# Shaping a minibinder against an ATP-grasp domain

A site that mixes hydrocarbon side chains, charged groups and exposed backbone poses a chemical problem: a binder must cover the greasy parts without leaving the polar ones stripped of water and unpaired. Here such a site lay on the ATP-grasp domain of 5-formaminoimidazole-4-carboxamide-1-(beta)-D-ribofuranosyl 5'-monophosphate synthetase from Sulfurisphaera tokodaii, and the binder had 75 residues.

Target sequence: RNLFEWEANQKKKMSLLKSAKIKIPEQFENPEDIDRLVIIKLPGAKGGKGYFIARNKSEAKEGLNKLLEQKMIRSIDEVIIQEYVIGVPMYFQFFNSIILNRLEIMGIDIRYETNIDGLRRLPADIKIDPTLVVVGNIPAVARESLLPLVYEYGENFVNTVKELVPPGMIGPFCLESVVTDQGDIVVFEFSGRIVAGTNLYVNGSPYSWLYWDEPMSVGRRISREIKLAIN

Starting binder: SKSFMSDEEFEDKLEEFFNNPEEITESSIKKFLKEILPHIKEEKKGYVAELLFRQFSGGFSKEEIRKILKEVKFN

Structure prediction before any mutation:
């Protein structure tokens, strides 16, 4: 078993996060159980296509029936039905050092999604569907009251991966979440490796400076870990 | 056990390597590993290899990793 298999499989990914006591969006296998706003993801969804949002069970079933009639899917089992969580898409970047035996927060970024910013300026009676195409990253500092939960999630993730997926979570990882107006951090994805969002922190982040007296990008942090393993 | 570059050069080279992930191939990673593994503590070679292989988009299978590590190991 390796972490990539858990990352690449929706059920395994959600199971791992849930085992780590990390809040996840509600998953629905049976459309009859839908009781909230959902996003329905088709197989092979890419580039902001292959998704639709449904307000309730009725809209979800109607959309699924259309997909079946159009032969876009062969059965309902091919889709992922997931709670659509409303909030700010915040990505928490960590580094787990086995050599130093510590978890480091390396930075936080917000995914800048077109066309959402433009839509919030429109009159409410203009109906244009949002897209979830990421066009950039915004550096962020989390509200101080969120940091204990961010560390708890990072530590729980590391401990859970160590138990279920030897040899554990080594090096950089990212918990990809939506932070709600209630202060919940709802994680919908993780990456067990360096991610593109780290590029905005080539000179370090407000968080990397808590551990290092010099600019420390995630790429340089990987190099530093290897250096610590040299004779 | 002689260093071939300064600590600063080593860190810069590794960071540059990760900034060009589309150019990472079995051949380039094997060449890179041959350059660095002789300098790594024997008990940490597995850890360093695991750390490096995790960073590649699409990943290598465990079998591919094992093959690469075999090919860069010497005597």
């Amino acid at each position: 078993r390796n972490l990539f298999e858990w990352e690449a499989n929706q059920k395994k990914k959600m199971s791992l996060l849930k085992s780590a006591k990390i809040k996840i969006p509600e998953q629905f296998e049976n459309p009859e159980d839908i009781d909230r706003l959902v996003i329905i993801k088709l197989p092979g969804a890419k580039g902001g296509k292959g998704y639709f949002i449904a307000r309730n069970k009725s809209e979800a079933k109607e959309g699924l029936n259309k997909l079946l009639e159009q032969k876009m899917i062969r059965s309902i089992d091919e889709v992922i039905i997931q709670e659509y969580v409303i909030g700010v898409p915040m990505y928490f970047q960590f580094f787990n050092s086995i050599i130093l035996n510590r978890l480091e927060i390396m930075g936080i970024d917000i995914r800048y999604e077109t066309n959402i910013d433009g839509l919030r300026r429109l009159p409410a009676d203009i109906k244009i569907d949002p897209t979830l195409v990421v066009v950039g990253n915004i550096p962020a500092v989390a509200r101080e009251s969120l940091l204990p939960l961010v560390y708890e999630y990072g530590e729980n993730f590391v401990n859970t991966v160590k138990e279920l997926v030897p040899p554990g979570m080594i090096g950089p990882f990212c918990l990809e979440s939506v932070v709600t107006d209630q202060g919940d951090i709802v994680v919908f994805e993780f990456s067990g490796r360096i991610v593109a969002g780290t590029n905005l922190y080539v000179n370090g982040s407000p968080y990397s400076w808590l551990y290092w007296d010099e600019p420390m990008s995630v790429g340089r942090r990987i190099s530093r870990e290897i250096k610590l393993a040299i004779n | 056990s002689k260093s071939f570059m300064s600590d600063e050069e080593f860190e810069d080279k590794l960071e540059e390597f990760f900034n060009n992930p589309e150019e990472i191939t079995e051949s380039s990673i094997k060449k890179f590993l041959k350059e660095i593994l002789p300098h790594i503590k024997e008990e940490k070679k597995g850890y360093v290899a695991e750390l490096l292989f995790r960073q590649f988009s699409g990943g290598f299978s465990k079998e591919e990793i094992r093959k690469i590590l075999k090919e860069v190991k010497f005597n």

All structures and all verdicts on binding came from computed predictions of the interface, with nothing measured. Each candidate was made from the best design so far and compared with it.

## Helix 3 and the hydrophobic patch

The first candidate combined I40Q, in a loop, with L51N, in helix 3, and the modelled interface deteriorated sharply. Binder I40 had rested on target A229 and I230, and binder L51 on target I170, I222 and E225. The variant could not be placed reliably, so its contacts were unknown. Polar amides probably suited these largely greasy surfaces poorly, although neither change was tested alone.

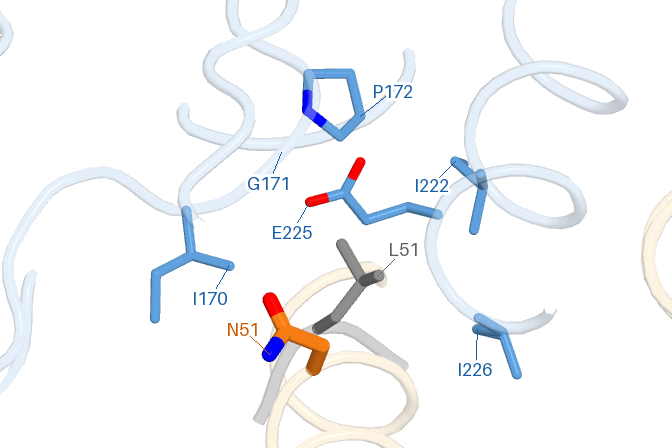
L51N laid onto the earlier pose near target I170, I222 and E225, with the old side chain gray, the new one orange and target residues blue. Each close-up shows one of several predicted models, with close polar atoms joined by dashes; the text goes by what most predictions agree on, which may be fewer bonds.

## Helix 4 and the edge of the patch

L69M, in helix 4, was predicted to be advantageous and was carried forward. Neither leucine nor methionine touched the target steadily, and binder K41 lost its contact with target I230. The contacts did not explain the gain.

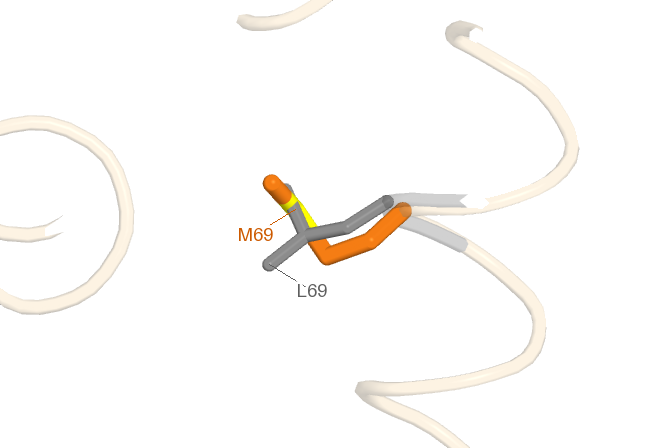
L69M, with no target residue near enough to draw.

With I68V, at the neighboring position, the modelled interaction got weaker, and isoleucine stayed. Neither side chain had a lasting target contact. Valine is one carbon smaller, so altered packing within the binder was a possible cause.

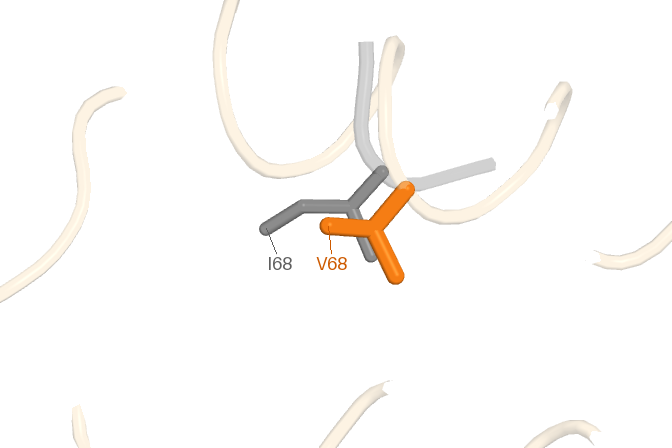
I68V, with no target residue within drawing range.

S28V, K44M and K70F together improved the modelled interface, and all three were kept. Binder positions 28, in helix 2, and 70, in helix 4, had no steady target contact before or after. In helix 3, K44 had leaned on target A229, whereas M44 also reached target I99. Elsewhere, binder Q55 stopped packing against target I194. Methionine offers a long, flexible chain without lysine's charge, which plausibly suited this nonpolar spot, but its share of the gain was not isolated.

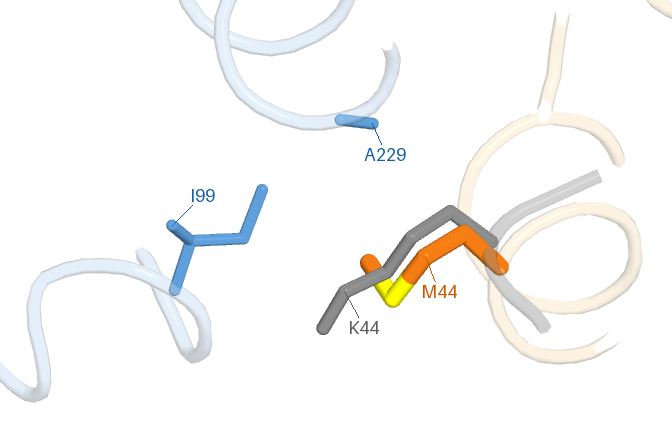
K44M beside target I99 and A229.

I68V was tried again on this new background and was predicted to be tolerated, scoring about level, so it was not adopted. The position still lacked a steady target contact, while binder K62 lost its approach to the like-charged target R1. Relief of that repulsion might have offset a cost; the effect of a change can depend on its background.

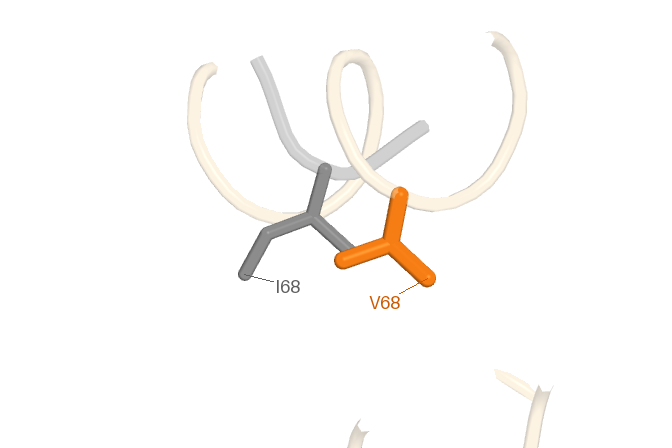
I68V in the updated binder, with no target residue close enough to show.

## The charged rim and the target's loops

Pairing D7Q in helix 1 with I65Q in helix 4 left the modelled interaction about the same, and neither was retained. Binder Q7 still lay against target K227 but lacked aspartate's salt bridge to it. Binder I65 had grazed target N2, whereas Q65 rested on target R1, and the backbone of binder F60 lost its hydrogen bond to target N2. Either the salt bridge mattered little or the second change compensated.

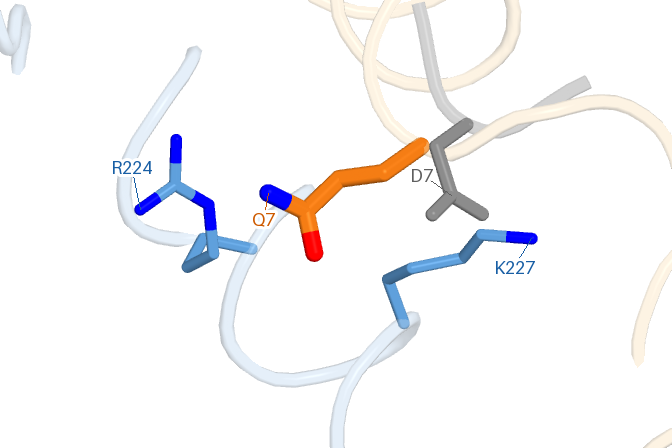
D7Q near target R224 and K227.

The candidate carrying S57F and K62R scored far below the best design so far. In helix 3, S57 had sat against target R193, but phenylalanine found no steady contact. In helix 4, residue 62 moved from target R1 to target P167. Binder E15 also lost its salt bridge to target R220, and binder N19 its hydrogen bonds to target S217 and G219. A bulky ring in place of serine may have disturbed the fit, though the arginine could also have contributed.

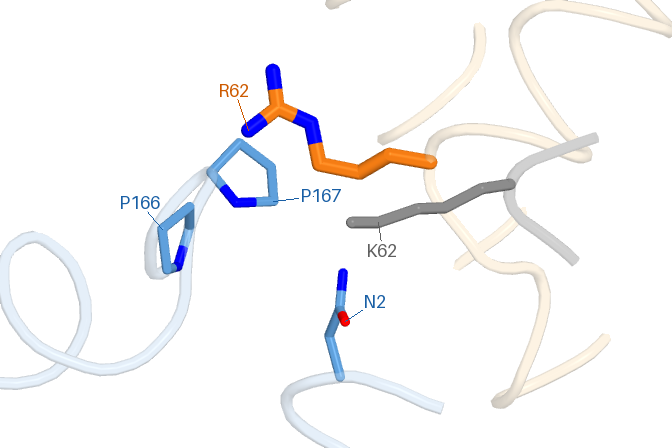
K62R near target N2, P166 and P167, with the old binder laid onto the new pose.

Y47V and Q55E, in helix 3, with G59P in the following loop, were computed to be strongly unfavorable. Binder Y47 had spread across target I98, I99, I170 and E225, hydrogen bonding to E225 and the I98 backbone. Valine, short and without a hydroxyl, reached only I170. Binder E55 kept glutamine's hydrogen bond to the target I194 backbone but lost target P172, and proline gave up glycine's faint touch on target F4. Losing the tyrosine looked costly, but the new charge and the stiffened loop were also suspects.

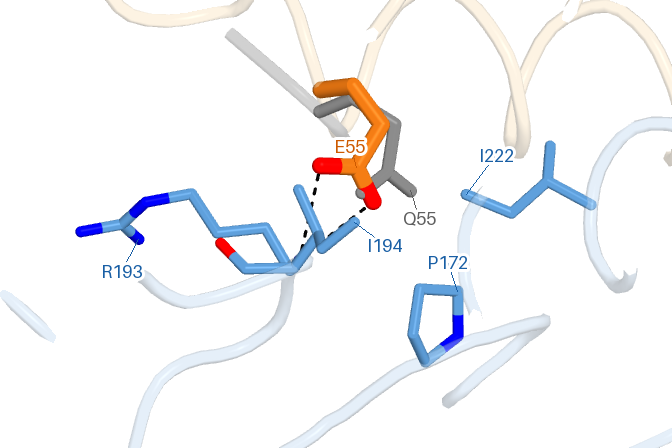
Q55E among target P172, R193, I194 and I222.

E71D, in helix 4, was predicted to be damaging and was dropped. Neither acid contacted the target steadily, and binder K62 merely lost its proximity to the like charge of target R1, which did not account for the result. Aspartate's weaker preference for helices offered one possible reason.

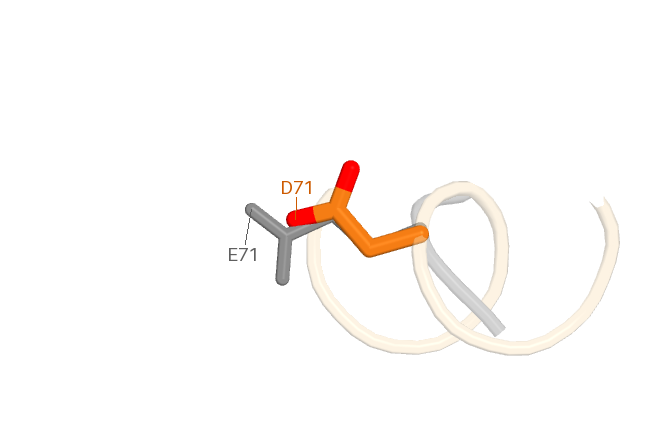
E71D, with no target residue near enough to appear.

## Helix 1 and its adjoining loop

When E11A and E15D were made together in helix 1, the modelled interface deteriorated. Binder E11 had formed salt bridges with target R220, R224 and K227, whereas alanine only touched R220. Binder D15 kept a hydrogen bond to target S217 and added one to the G219 backbone, but lost glutamate's bridge to R220. Binder E8 picked up a bridge to that arginine, while binder N19 lost its hydrogen bonds. In this pose, long acidic side chains seemed better able to reach the target's basic rim.

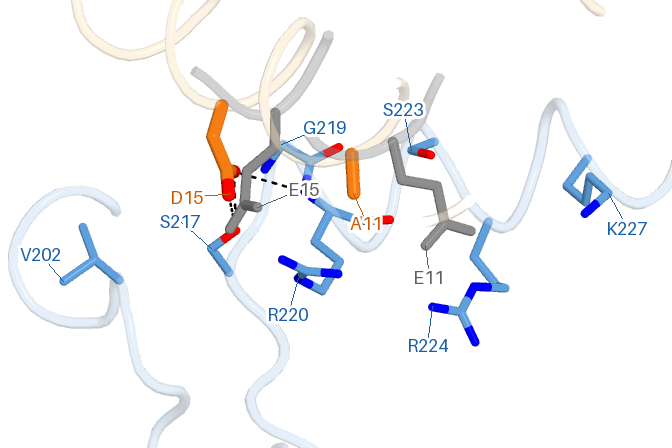
E15D and E11A facing target S217, G219, R220, R224 and K227.

D7Y scored below the best design so far. The tyrosine lay against target K227 and I230, but the salt bridges to K227 from both binder D7 and binder E11 disappeared. Because the candidate with glutamine here had been tolerated, the ring's bulk and its effect on E11 seemed likelier causes than the missing charge alone.

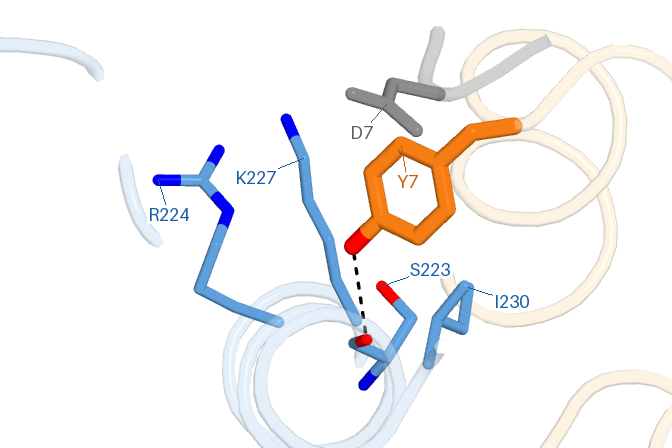
D7Y beside target S223, R224, K227 and I230.

The loop change I24L was computed to be unfavorable. Both isomers only brushed target I194, and the small shifts elsewhere, including new packing of binder Q55 against that residue, gave no clear explanation.

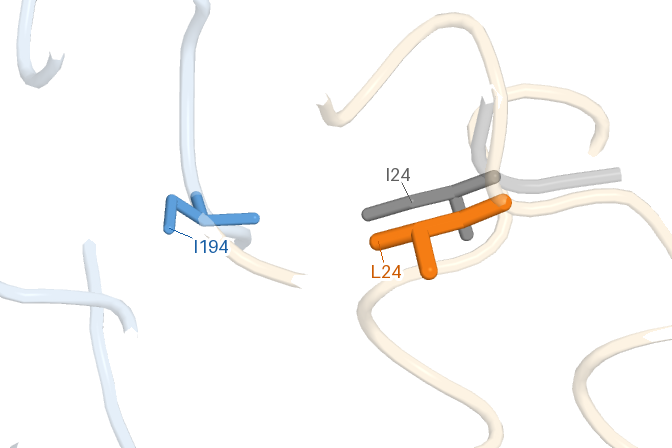
I24L next to target I194.

N19S, S57G and V72A, in helices 1, 3 and 4 respectively, made the modelled interaction weaker. Binder N19 had hydrogen bonded to target S217 and the G219 backbone, and the shorter serine held neither. Binder G57 only skimmed target F4 and R193, where serine had packed against R193, and binder position 72 made no steady contact in either form. Binder P21 also came away from target I194, V195 and A196. Lost polar reach or a glycine-loosened helix could have been responsible.

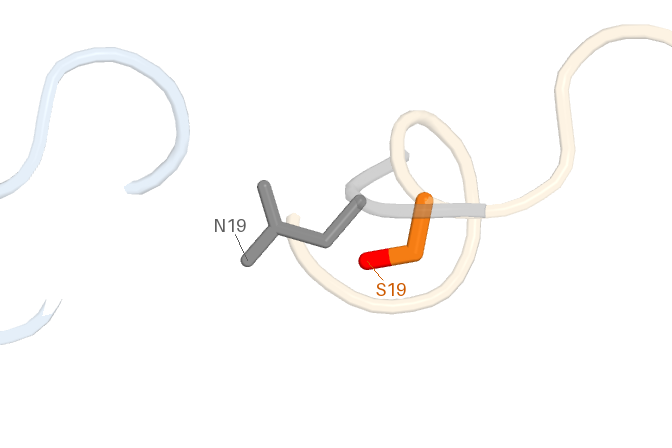
N19S, with the old binder laid onto the new pose and no target residue close enough to draw.

## Helix 3 and its flanking loops

Q55E, now on its own, was predicted to be severely damaging. Glutamate kept the hydrogen bond to the target I194 backbone and the packing against target R193 and I222, while trading target P172 for I194. Binder P21 again left target I194, V195 and A196. Despite the nearby arginine, this spot apparently preferred a neutral amide, which can donate hydrogen bonds and is cheaper to bury than a carboxylate. This change could therefore have sufficed for the earlier large loss alongside Y47V and G59P, whose own costs remained unknown.

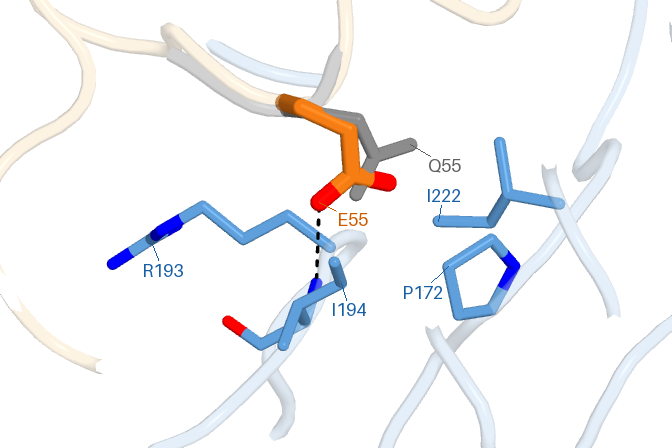
Q55E as a single change, with target P172, R193, I194 and I222.

With the loop changes L37Y and F60V, the modelled interaction got stronger, and both were kept. Binder L37 had made no steady contact, whereas Y37 lay against target I230. Binder F60 had offered a backbone hydrogen bond to target N2, whereas V60 nestled against target R193 and I194.

The pose also shifted. The backbone of binder G58 gained a hydrogen bond to target R193, binder I68 met target G219 and I222, and binder E11 lost its bridges to target R220 and R224. The new contacts presumably outweighed the lost charge pairs, but neither change could be credited alone.

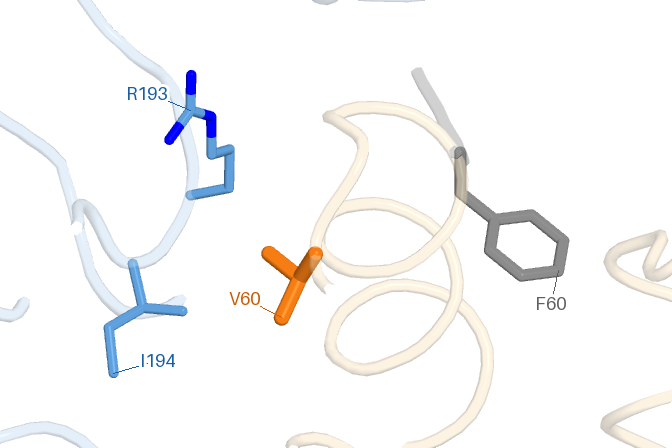
F60V against target R193 and I194, with the old binder laid onto the new pose.

## The interface as a whole

That candidate was the best overall. It carried S28V, L37Y, K44M, F60V, L69M and K70F, and its confidently predicted interface scored far above that of the starting binder.

Final binder: SKSFMSDEEFEDKLEEFFNNPEEITESVIKKFLKEIYPHIKEEMKGYVAELLFRQFSGGVSKEEIRKIMFEVKFN

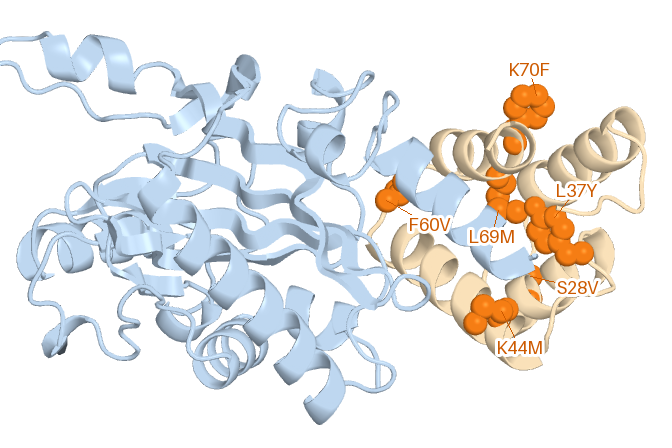
The final complex, with the target pale blue, the binder pale orange and the side chains that differ from the start as orange spheres.

The predictions favored a largely hydrophobic face on binder helix 3: M44 against target I99 and A229, V48 and L52 against target I226, and L51 against target I170 and I222. Among these sat side chains that hydrogen bonded to the target's backbone, with binder Y47 reaching I98, R54 reaching G168 and a neutral Q55 reaching I194. In the flanking binder loops, an aromatic Y37 and a compact V60 were favored as a pair.

In the final pose, helix 4 and the binder's tail took over the surface that helix 1 had covered. Nonpolar binder I68 and V72 met target I222 and I226 respectively, and polar binder N75 hydrogen bonded to target R220 and R224. The apparent preference for long acids in helix 1 may thus have belonged only to the earlier pose.

The clearest thing to avoid was glutamate at binder position 55. The predictions also disfavored D7Y, I24L and E71D individually, along with combinations that made binder positions 40 and 51 polar or replaced S57 with phenylalanine or glycine.